# Side-chain changes in an antibody Fv modelled against ferredoxin

The starting design was an antibody Fv, comprising heavy-chain (HC) and light-chain (LC) variable domains, set against ferredoxin. None of the binders was made or assayed; all structures and binding effects were computed.

Target sequence: MLKIIHYRNKCIGCGVCIEHTPDCWFIDLDGKARLKGSMKKKDFYVRDVTQVEVAENEQAAKDCPVKIIKVLK

Starting design: VH: EVQLVESGGGLVQPKGSLKLSCAASGFTFSNRIFNWVRQAPGKGLEWVARIYESEGAIVTYYADSVKDRFTISRDDSQSMLYLQMNNLKTEDTAMYYCVRAFLRYWGQGTSVTVSS VL: DIQMTQSPASLSASVGETVTITCRASGNILNAVAWFQQKQGKSPQLLVYNANNLEDGVPSRFSGSGSGTQYSLKINSLQPEDFGSYYCQHYYGTLWTFGGGTKLEIK

The predicted pose of the binder on its target:
């Protein structure tokens, strides 16, 4: 299953992920990025994604300076 | 093609006001993060302000050098970014750039001169 | 606020030489650093981001390195088009700052 994992507590708030796919990400009021529709687990947030969303989120993961976005295929 | 075109620069006296505009095209304007960056003549780059939207709320950040004097704003229906500059000082003399996408896309700038 | 101290402020070099420009951050910025080139009369252009990621279309003679508080831009085999000004910039957190710049001049 196609999933995105986000270790949000390590986010530095740079906004790079929003520039790749603003349909999936926004900067919340605490200054950190949030994956829209994600569910919180103990240490991370997770959401299923469609095949259309994969390429842009792989680019967001690559460009995240703290490498906290994971795309699971 | 991403385009950012600044306008509204000119000569202004100290303590005066000026409003800069940035017309954006070639991309969906909403949900984007925008910045203003300036450069005094013969000097380096200085980040000035950032604006983005968070779930319907507008969020802004400013450099200490311009805080409480400058206001960044946006009009998404017109794809316009603005910088309202009040209580201008000679130190505000600079080329002002509209910038998007992690400082990857820059306009050509608009010149502001603050002089008596 | 995290400040960026860039050195040298100016540098003279000949075509074909290799040069290195450095930036020190006043706190750990976790590789959230970019390097820009500005040719006279032009807008800045992104060269490197995330400390060592080369922007698409930038010649491979440019490279970035560093971690923590210390970062560098290296230009191998200078070309005539490489003369101009260079800036580092951090994007750690909500308040961003540029280094003071390096003017690279032909010797």
């Amino acid at each position: 299953m196609l999933k995105i994992i986000h270790y949000r507590n390590k986010c530095i708030g740079c906004g790079v992920c929003i520039e790749h796919t603003p349909d999936c990400w926004f900067i919340d009021l605490d200054g950190k990025a949030r994956l829209k529709g994600s569910m919180k687990k103990k240490d991370f947030y997770v959401r299923d994604v469609t095949q259309v969303e994969v390429a842009e989120n792989e680019q967001a993961a690559k460009d995240c300076p703290v490498k906290i976005i994971k795309v699971l295929k | 093609e991403v385009q950012l075109v600044e306008s509204g620069g000119g000569l202004v006296q100290p303590k005066g006001s000026l409003k800069l505009s940035c017309a954006a095209s070639g991309f969906t304007f909403s949900n984007r993060i925008f910045n203003w960056v300036r450069q005094a003549p013969g000097k380096g780059l200085e980040w000035v302000a950032r604006i983005y939207e968070s779930e319907g709320a507008i969020v802004t950040y400013y450099a200490d050098s311009v805080k409480d004097r400058f206001t960044i704003s946006r009009d998404d229906s017109q794809s316009m970014l603005y910088l309202q500059m009040n209580n201008l000082k000679t130190e505000d003399t600079a080329m002002y750039y509209c910038v998007r996408a992690f400082l990857r896309y820059w306009g050509q700038g608009t010149s502001v001169t603050v002089s008596s | 606020d995290i400040q960026m101290t860039q050195s040298p402020a100016s540098l003279s070099a000949s075509v074909g030489e290799t040069v290195t420009i450095t930036c020190r951050a006043s706190g750990n910025i976790l590789n959230a650093v970019a390097w820009f080139q500005q040719k006279q009369g032009k807008s800045p252009q992104l060269l490197v981001y995330n400390a060592n990621n080369l922007e698409d279309g930038v010649p491979s003679r440019f490279s970035g390195s560093g971690s923590g508080t210390q970062y560098s831009l290296k230009i191998n085999s200078l070309q005539p088009e490489d003369f101009g000004s260079y800036y580092c910039q951090h994007y750690y957190g909500t308040l961003w700052t540029f280094g003071g710049g390096t003017k690279l001049e032909i010797k």

Numbering runs sequentially along each chain, and residues without an HC or LC prefix belong to the target. HC R32 and HC R100 formed salt bridges with helical E19, while HC F102 rested against V16. The heavy-chain CDR1 and CDR2 loops covered strand residues F26 and I27. The light-chain loops met I12, P65 and V66, and LC Y49 and LC N50 hydrogen-bonded to D63. Each trial modified the best design so far, called the parent.

Trial 1. When HC R100->G + LC Y49->N + LC G93->Y was introduced, predicted binding weakened greatly. In the parent, HC R100 paired with E19, LC Y49 bonded to D63, and LC G93 made a backbone hydrogen bond with I12. The variant could not be placed reliably, so its contacts were unknown. Glycine cannot form a salt bridge and tyrosine might crowd the I12 loop, but neither effect was isolated. The parent was kept.

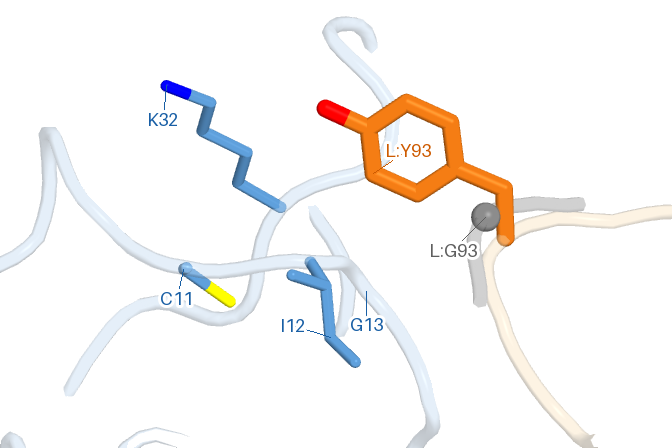
LC G93->Y beside target C11, I12, G13 and K32, with the old side chain gray, the new one orange and target residues blue. Only one of the repeated predictions is pictured each time, with dashes for its possible hydrogen bonds; the text follows the consensus of the predictions, so the two can differ.

Trial 2. Relative to the parent, HC R32->Y + LC L30->G + LC L95->P gave a predicted binder of about equal strength. HC Y32 lay against E19 and P22 without the arginine's salt bridge or backbone hydrogen bond. LC G30 gave up V66, and LC position 95 stayed clear of the target. Elsewhere, HC I33 lost G15 and LC G93 lost its I12 bond, while HC R50 and HC Y52 gained bonds to the G13 and D28 backbones, perhaps compensating. The changes were not retained.

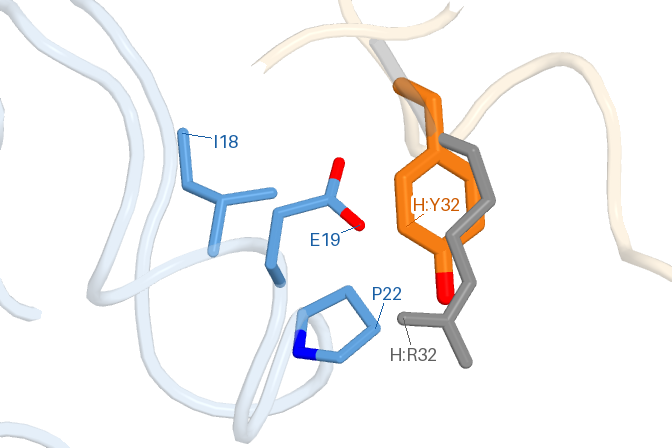
HC R32->Y with target I18, E19 and P22.

Trial 3. HC V59->G + HC F102->Y + LC Y49->F was expected to make binding weaker. LC F49 still touched D63 but lacked the hydroxyl that had bonded to it. HC Y102 stayed against V16, and HC G59 lost a marginal contact with L29. The missing bond, a polar hydroxyl near V16, or a more flexible CDR2 could each have contributed. The parent stood.

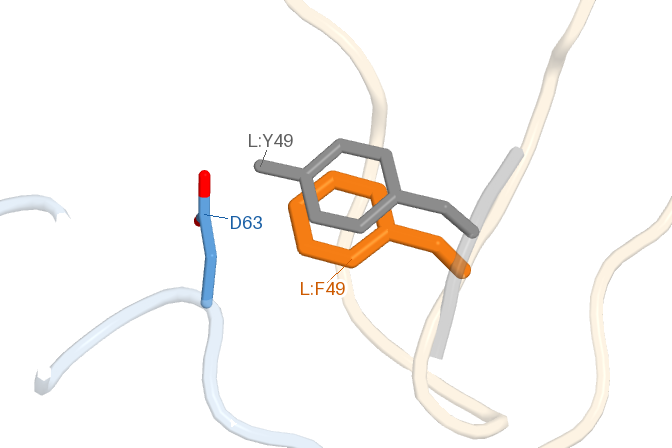
LC Y49->F next to target D63.

Trial 4. With HC R100->Q + HC F102->Y + LC Y49->F in place, the modelled binder bound far worse, and the set was dropped. No dependable complex emerged. The two aromatic changes had still allowed one in trial 3, which pointed to HC position 100: neutral glutamine can hydrogen-bond but cannot replace the charge pairing with E19.

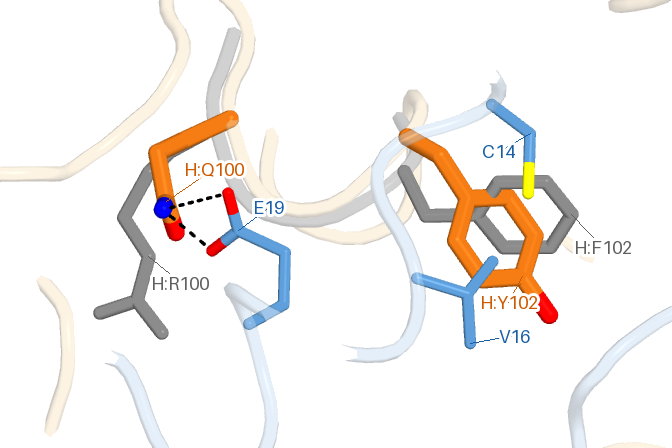
HC F102->Y and HC R100->Q with target C14, V16 and E19.

Trial 5. Built into the parent, HC S54->D + LC Y49->W + LC N50->Y greatly loosened predicted binding. HC S54 had bonded to the I27 backbone, and the two LC residues to D63. The variant's position was too uncertain to assign contacts. Larger rings may have crowded D63 and P65, and the aspartate may have been repelled by D28. None of the changes was kept.

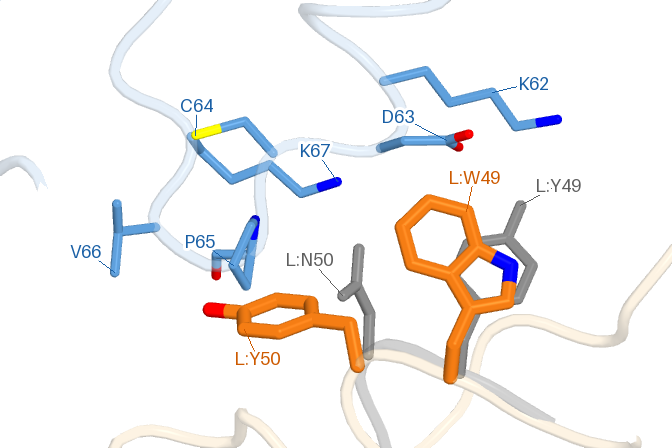
LC N50->Y and LC Y49->W laid onto the parent's pose, with target K62, D63, C64, P65, V66 and K67.

Trial 6. When LC N53->S + LC Y91->R + LC T94->N was introduced, predicted binding stayed about the same. LC Y91 had rested on P65, whereas the arginine only grazed I12 and C14, and LC A32 also lost P65. LC S53 gave up faint contacts with K62 and D63, and LC N94 just reached G31. The contacts did not explain why losing the P65 packing cost so little. The parent remained.

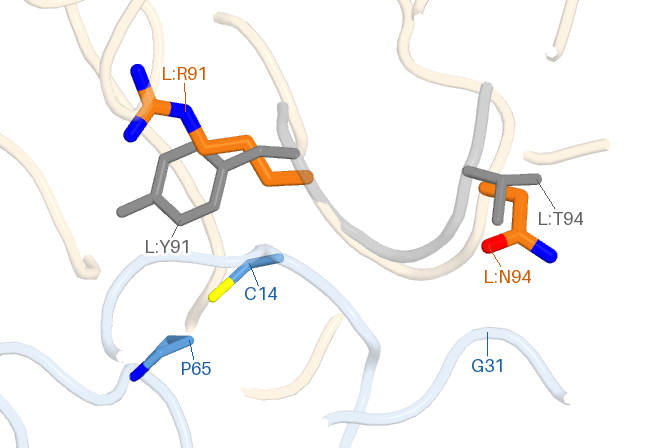
LC Y91->R and LC T94->N with target C14, G31 and P65.

Trial 7. Relative to the parent, LC Y49->L made a better predicted binder and was carried forward. At this framework position, leucine kept contact with D63 but could not hydrogen-bond to it. HC R104 gained a salt bridge with D63, HC F102 extended to C14 and E19, and LC G93 lost its I12 bond. A compact hydrophobic side chain may have made room for the arginine, replacing a neutral hydrogen bond with a charge pair.

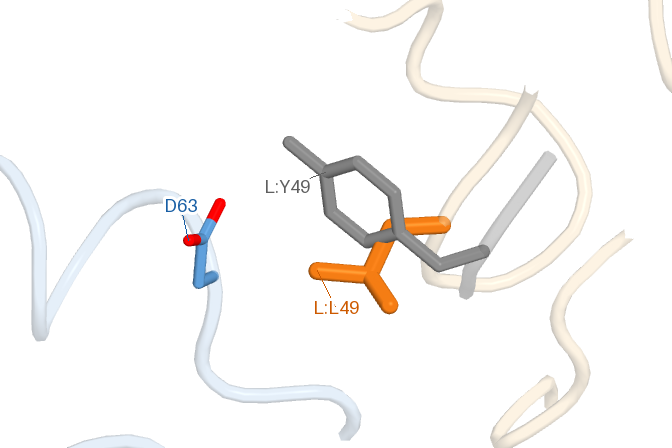
LC Y49->L next to target D63.

Trial 8. HC R32->S + LC L30->G + LC Y91->L was expected to make binding much weaker, and was discarded. The model found no settled placement. The original residues had engaged E19 and P22, V66, and P65, respectively. LC G30 had been tolerated alongside HC Y32 in trial 2, so serine may have been too small to cover E19 and P22, although LC L91 could also have been responsible.

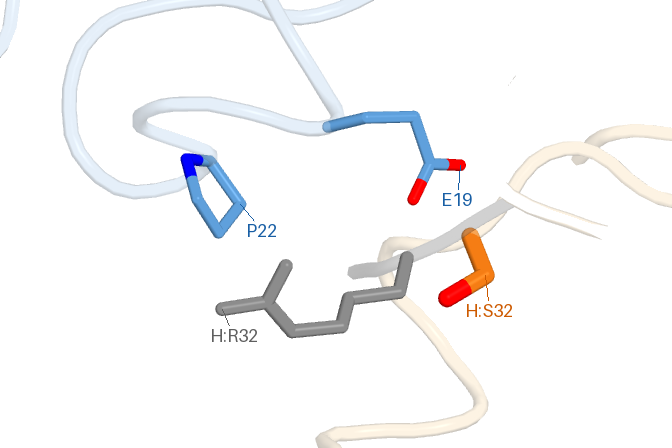
HC R32->S with target E19 and P22.

Trial 9. With HC R100->K + HC F102->R + LC G93->T in place, computed binding was far worse, and the parent was kept. Again the complex was poorly defined. Lysine preserved the charge facing E19 but not arginine's forked hydrogen-bonding group. HC R102 put a charge where phenylalanine had covered the largely nonpolar C14, G15 and V16, and LC T93 added bulk near I12. Their effects could not be separated.

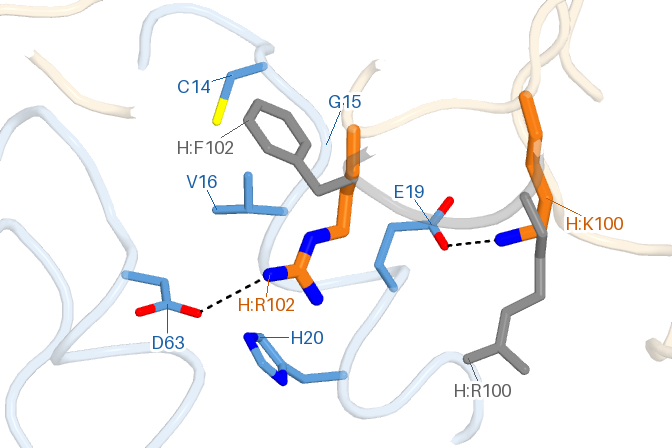
HC F102->R and HC R100->K with target C14, G15, V16, E19, H20 and D63.

Trial 10. Built into the parent, HC I33->L + HC A101->I + HC Y105->F loosened predicted binding and was not retained. HC L33 contacted I18 where isoleucine had met G15. HC I101 only brushed C14 and E19, HC F105 remained marginal at E19, and LC Y91 gained C14. These shifts offered no clear cause, though a branched residue at HC position 101 may have strained CDR3.

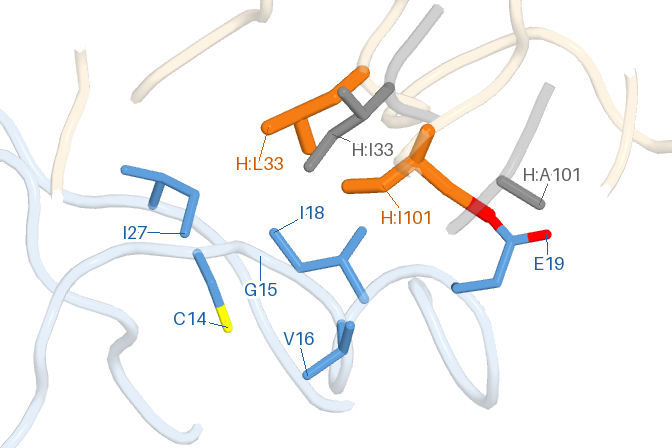
HC I33->L and HC A101->I with target C14, G15, V16, I18, E19 and I27.

Trial 11. When HC A101->G + HC F102->I + LC L95->P was introduced, predicted binding improved, and this variant became the parent. HC I102 held C14 and V16 but not G15 or E19. HC G101 remained peripheral to E19, and LC P95 stayed off the target. HC Y52 gained a bond to the D28 backbone and HC S54 settled against D28 and L29, while the HC I33 contact with G15 and the HC R104 salt bridge disappeared. Glycine and proline may have reshaped their loops, but no single change could be credited.

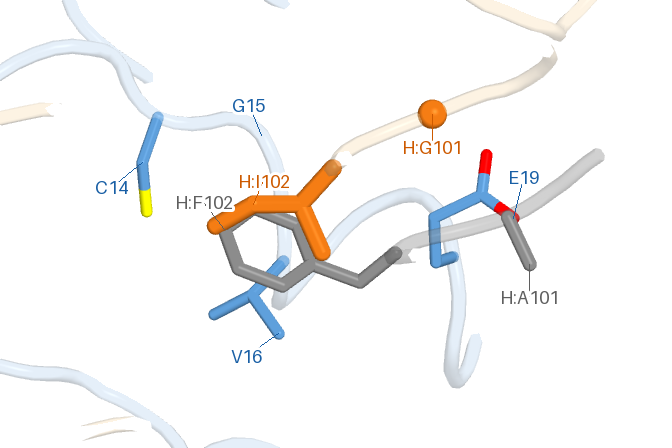
HC F102->I and HC A101->G with target C14, G15, V16 and E19.

Trial 12. Relative to that parent, HC I102->F + HC Y105->M + LC W96->F gave a better predicted binder and was adopted. The restored HC F102 covered C14 and V16, as isoleucine had. HC M105 lost a faint E19 contact, and LC F96, like tryptophan, only skimmed C14. The salt bridge between HC R104 and D63 returned, while the CDR2 contacts gained in trial 11 receded. The recovered charge pair may have outweighed them.

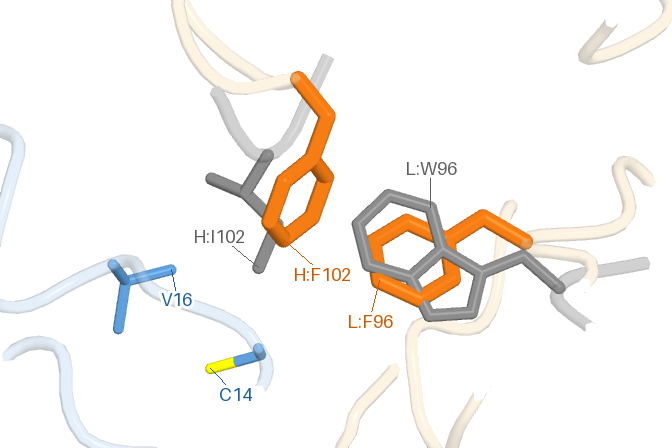
HC I102->F and LC W96->F with target C14 and V16.

Trial 13. HC Y52->V + HC E55->F + LC Y91->R was expected to make binding much weaker, so the parent stood. HC V52 still met I27, and HC F55 kept F26 while removing a like charge near D28. However, LC R91 gave up close contact with C14 and P65, and HC F102 lost C14 and V16, although HC L103 reached the latter. LC R91 had been tolerated in trial 6, suggesting that the CDR2 changes or the altered background mattered.

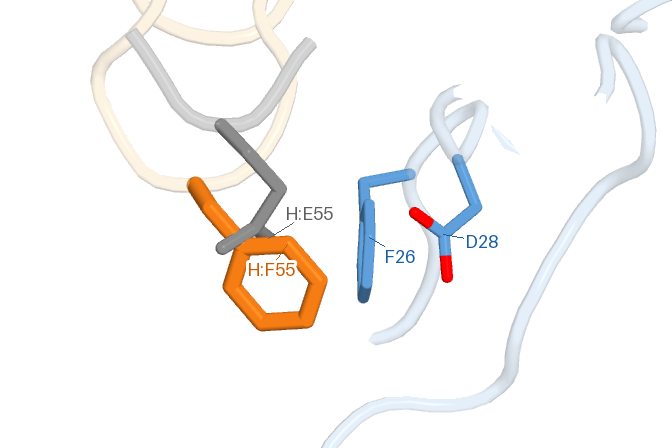
HC E55->F with target F26 and D28.

Trial 14. With HC Y52->V + HC G101->D + LC Y92->N in place, the modelled binder bound far worse, and the changes were dropped. HC D101 pressed against I18 and the like-charged E19. HC R32 and HC R100 both lost their E19 salt bridges, although HC R104 formed one. HC S54 lost its L29 backbone bond, LC N92 scarcely reached I12, and HC V52 kept I27. Repulsion was a plausible cause, but the valine shared with trial 13 was also suspect.

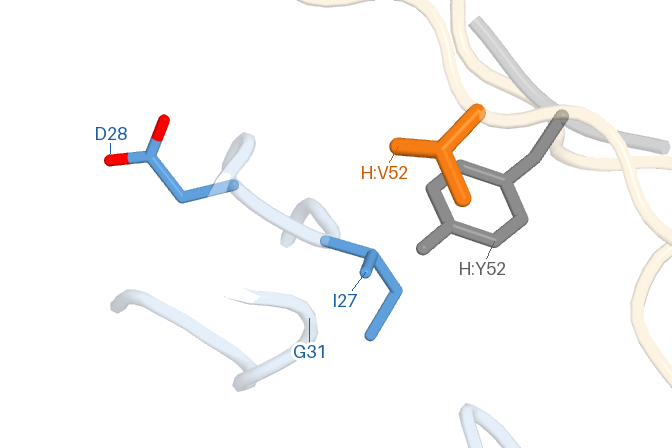
HC Y52->V with target I27, D28 and G31.

Trial 15. Built into the parent, LC L49->I roughly preserved predicted binding. Isoleucine touched D63 as leucine had, suggesting that size and nonpolar character mattered more than branching. Leucine was retained.

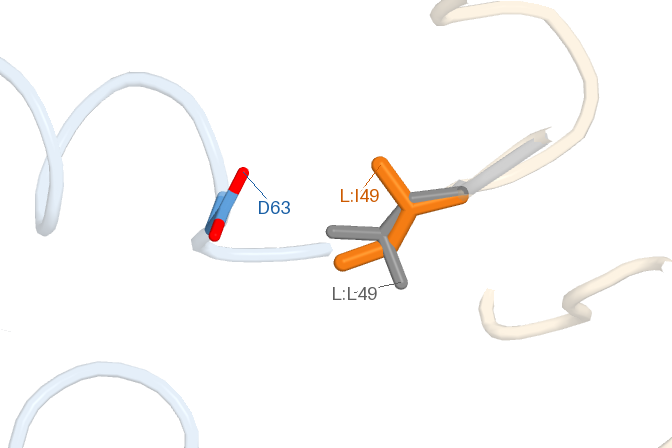
LC L49->I next to target D63.

The best design came from trial 12 and carried HC A101->G + HC Y105->M + LC Y49->L + LC L95->P + LC W96->F. It had a well-defined modelled interface and was predicted to bind far better than the start.

Final design: VH: EVQLVESGGGLVQPKGSLKLSCAASGFTFSNRIFNWVRQAPGKGLEWVARIYESEGAIVTYYADSVKDRFTISRDDSQSMLYLQMNNLKTEDTAMYYCVRGFLRMWGQGTSVTVSS VL: DIQMTQSPASLSASVGETVTITCRASGNILNAVAWFQQKQGKSPQLLVLNANNLEDGVPSRFSGSGSGTQYSLKINSLQPEDFGSYYCQHYYGTPFTFGGGTKLEIK

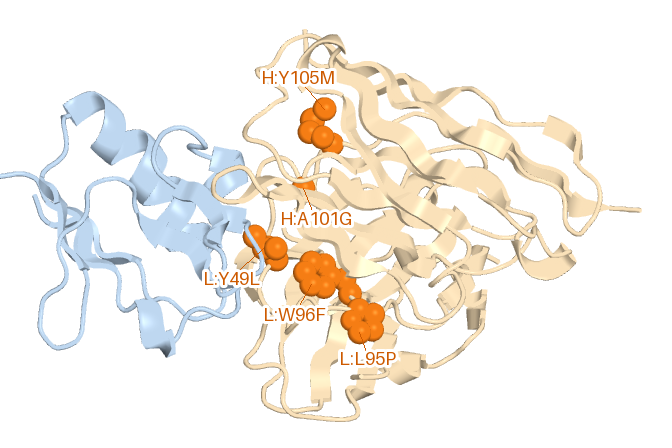
The whole final complex, with the target pale blue, the binder pale orange and side chains differing from the start as orange spheres.

Overall, the predictions favored positive charge facing the target's acidic helix residues: HC R100 and HC R32 at E19, and HC R104 at D63. Every variant replacing HC R100 fared far worse, though always alongside other changes, whereas one with tyrosine at HC position 32 held level. The only isolated gain came from LC position 49, where leucine or isoleucine suited the space beside D63. The better designs also had phenylalanine or isoleucine at HC position 102 over C14 and V16, and a small residue at HC position 101. They kept HC Y52 against I27, LC Y91 and LC Y92 against P65 and I12, and backbone hydrogen bonds from HC S54 and LC N50. On evidence from combined changes, the predictions argued against acidic residues near E19, polar or charged groups over V16, larger rings beside D63, and valine at HC position 52.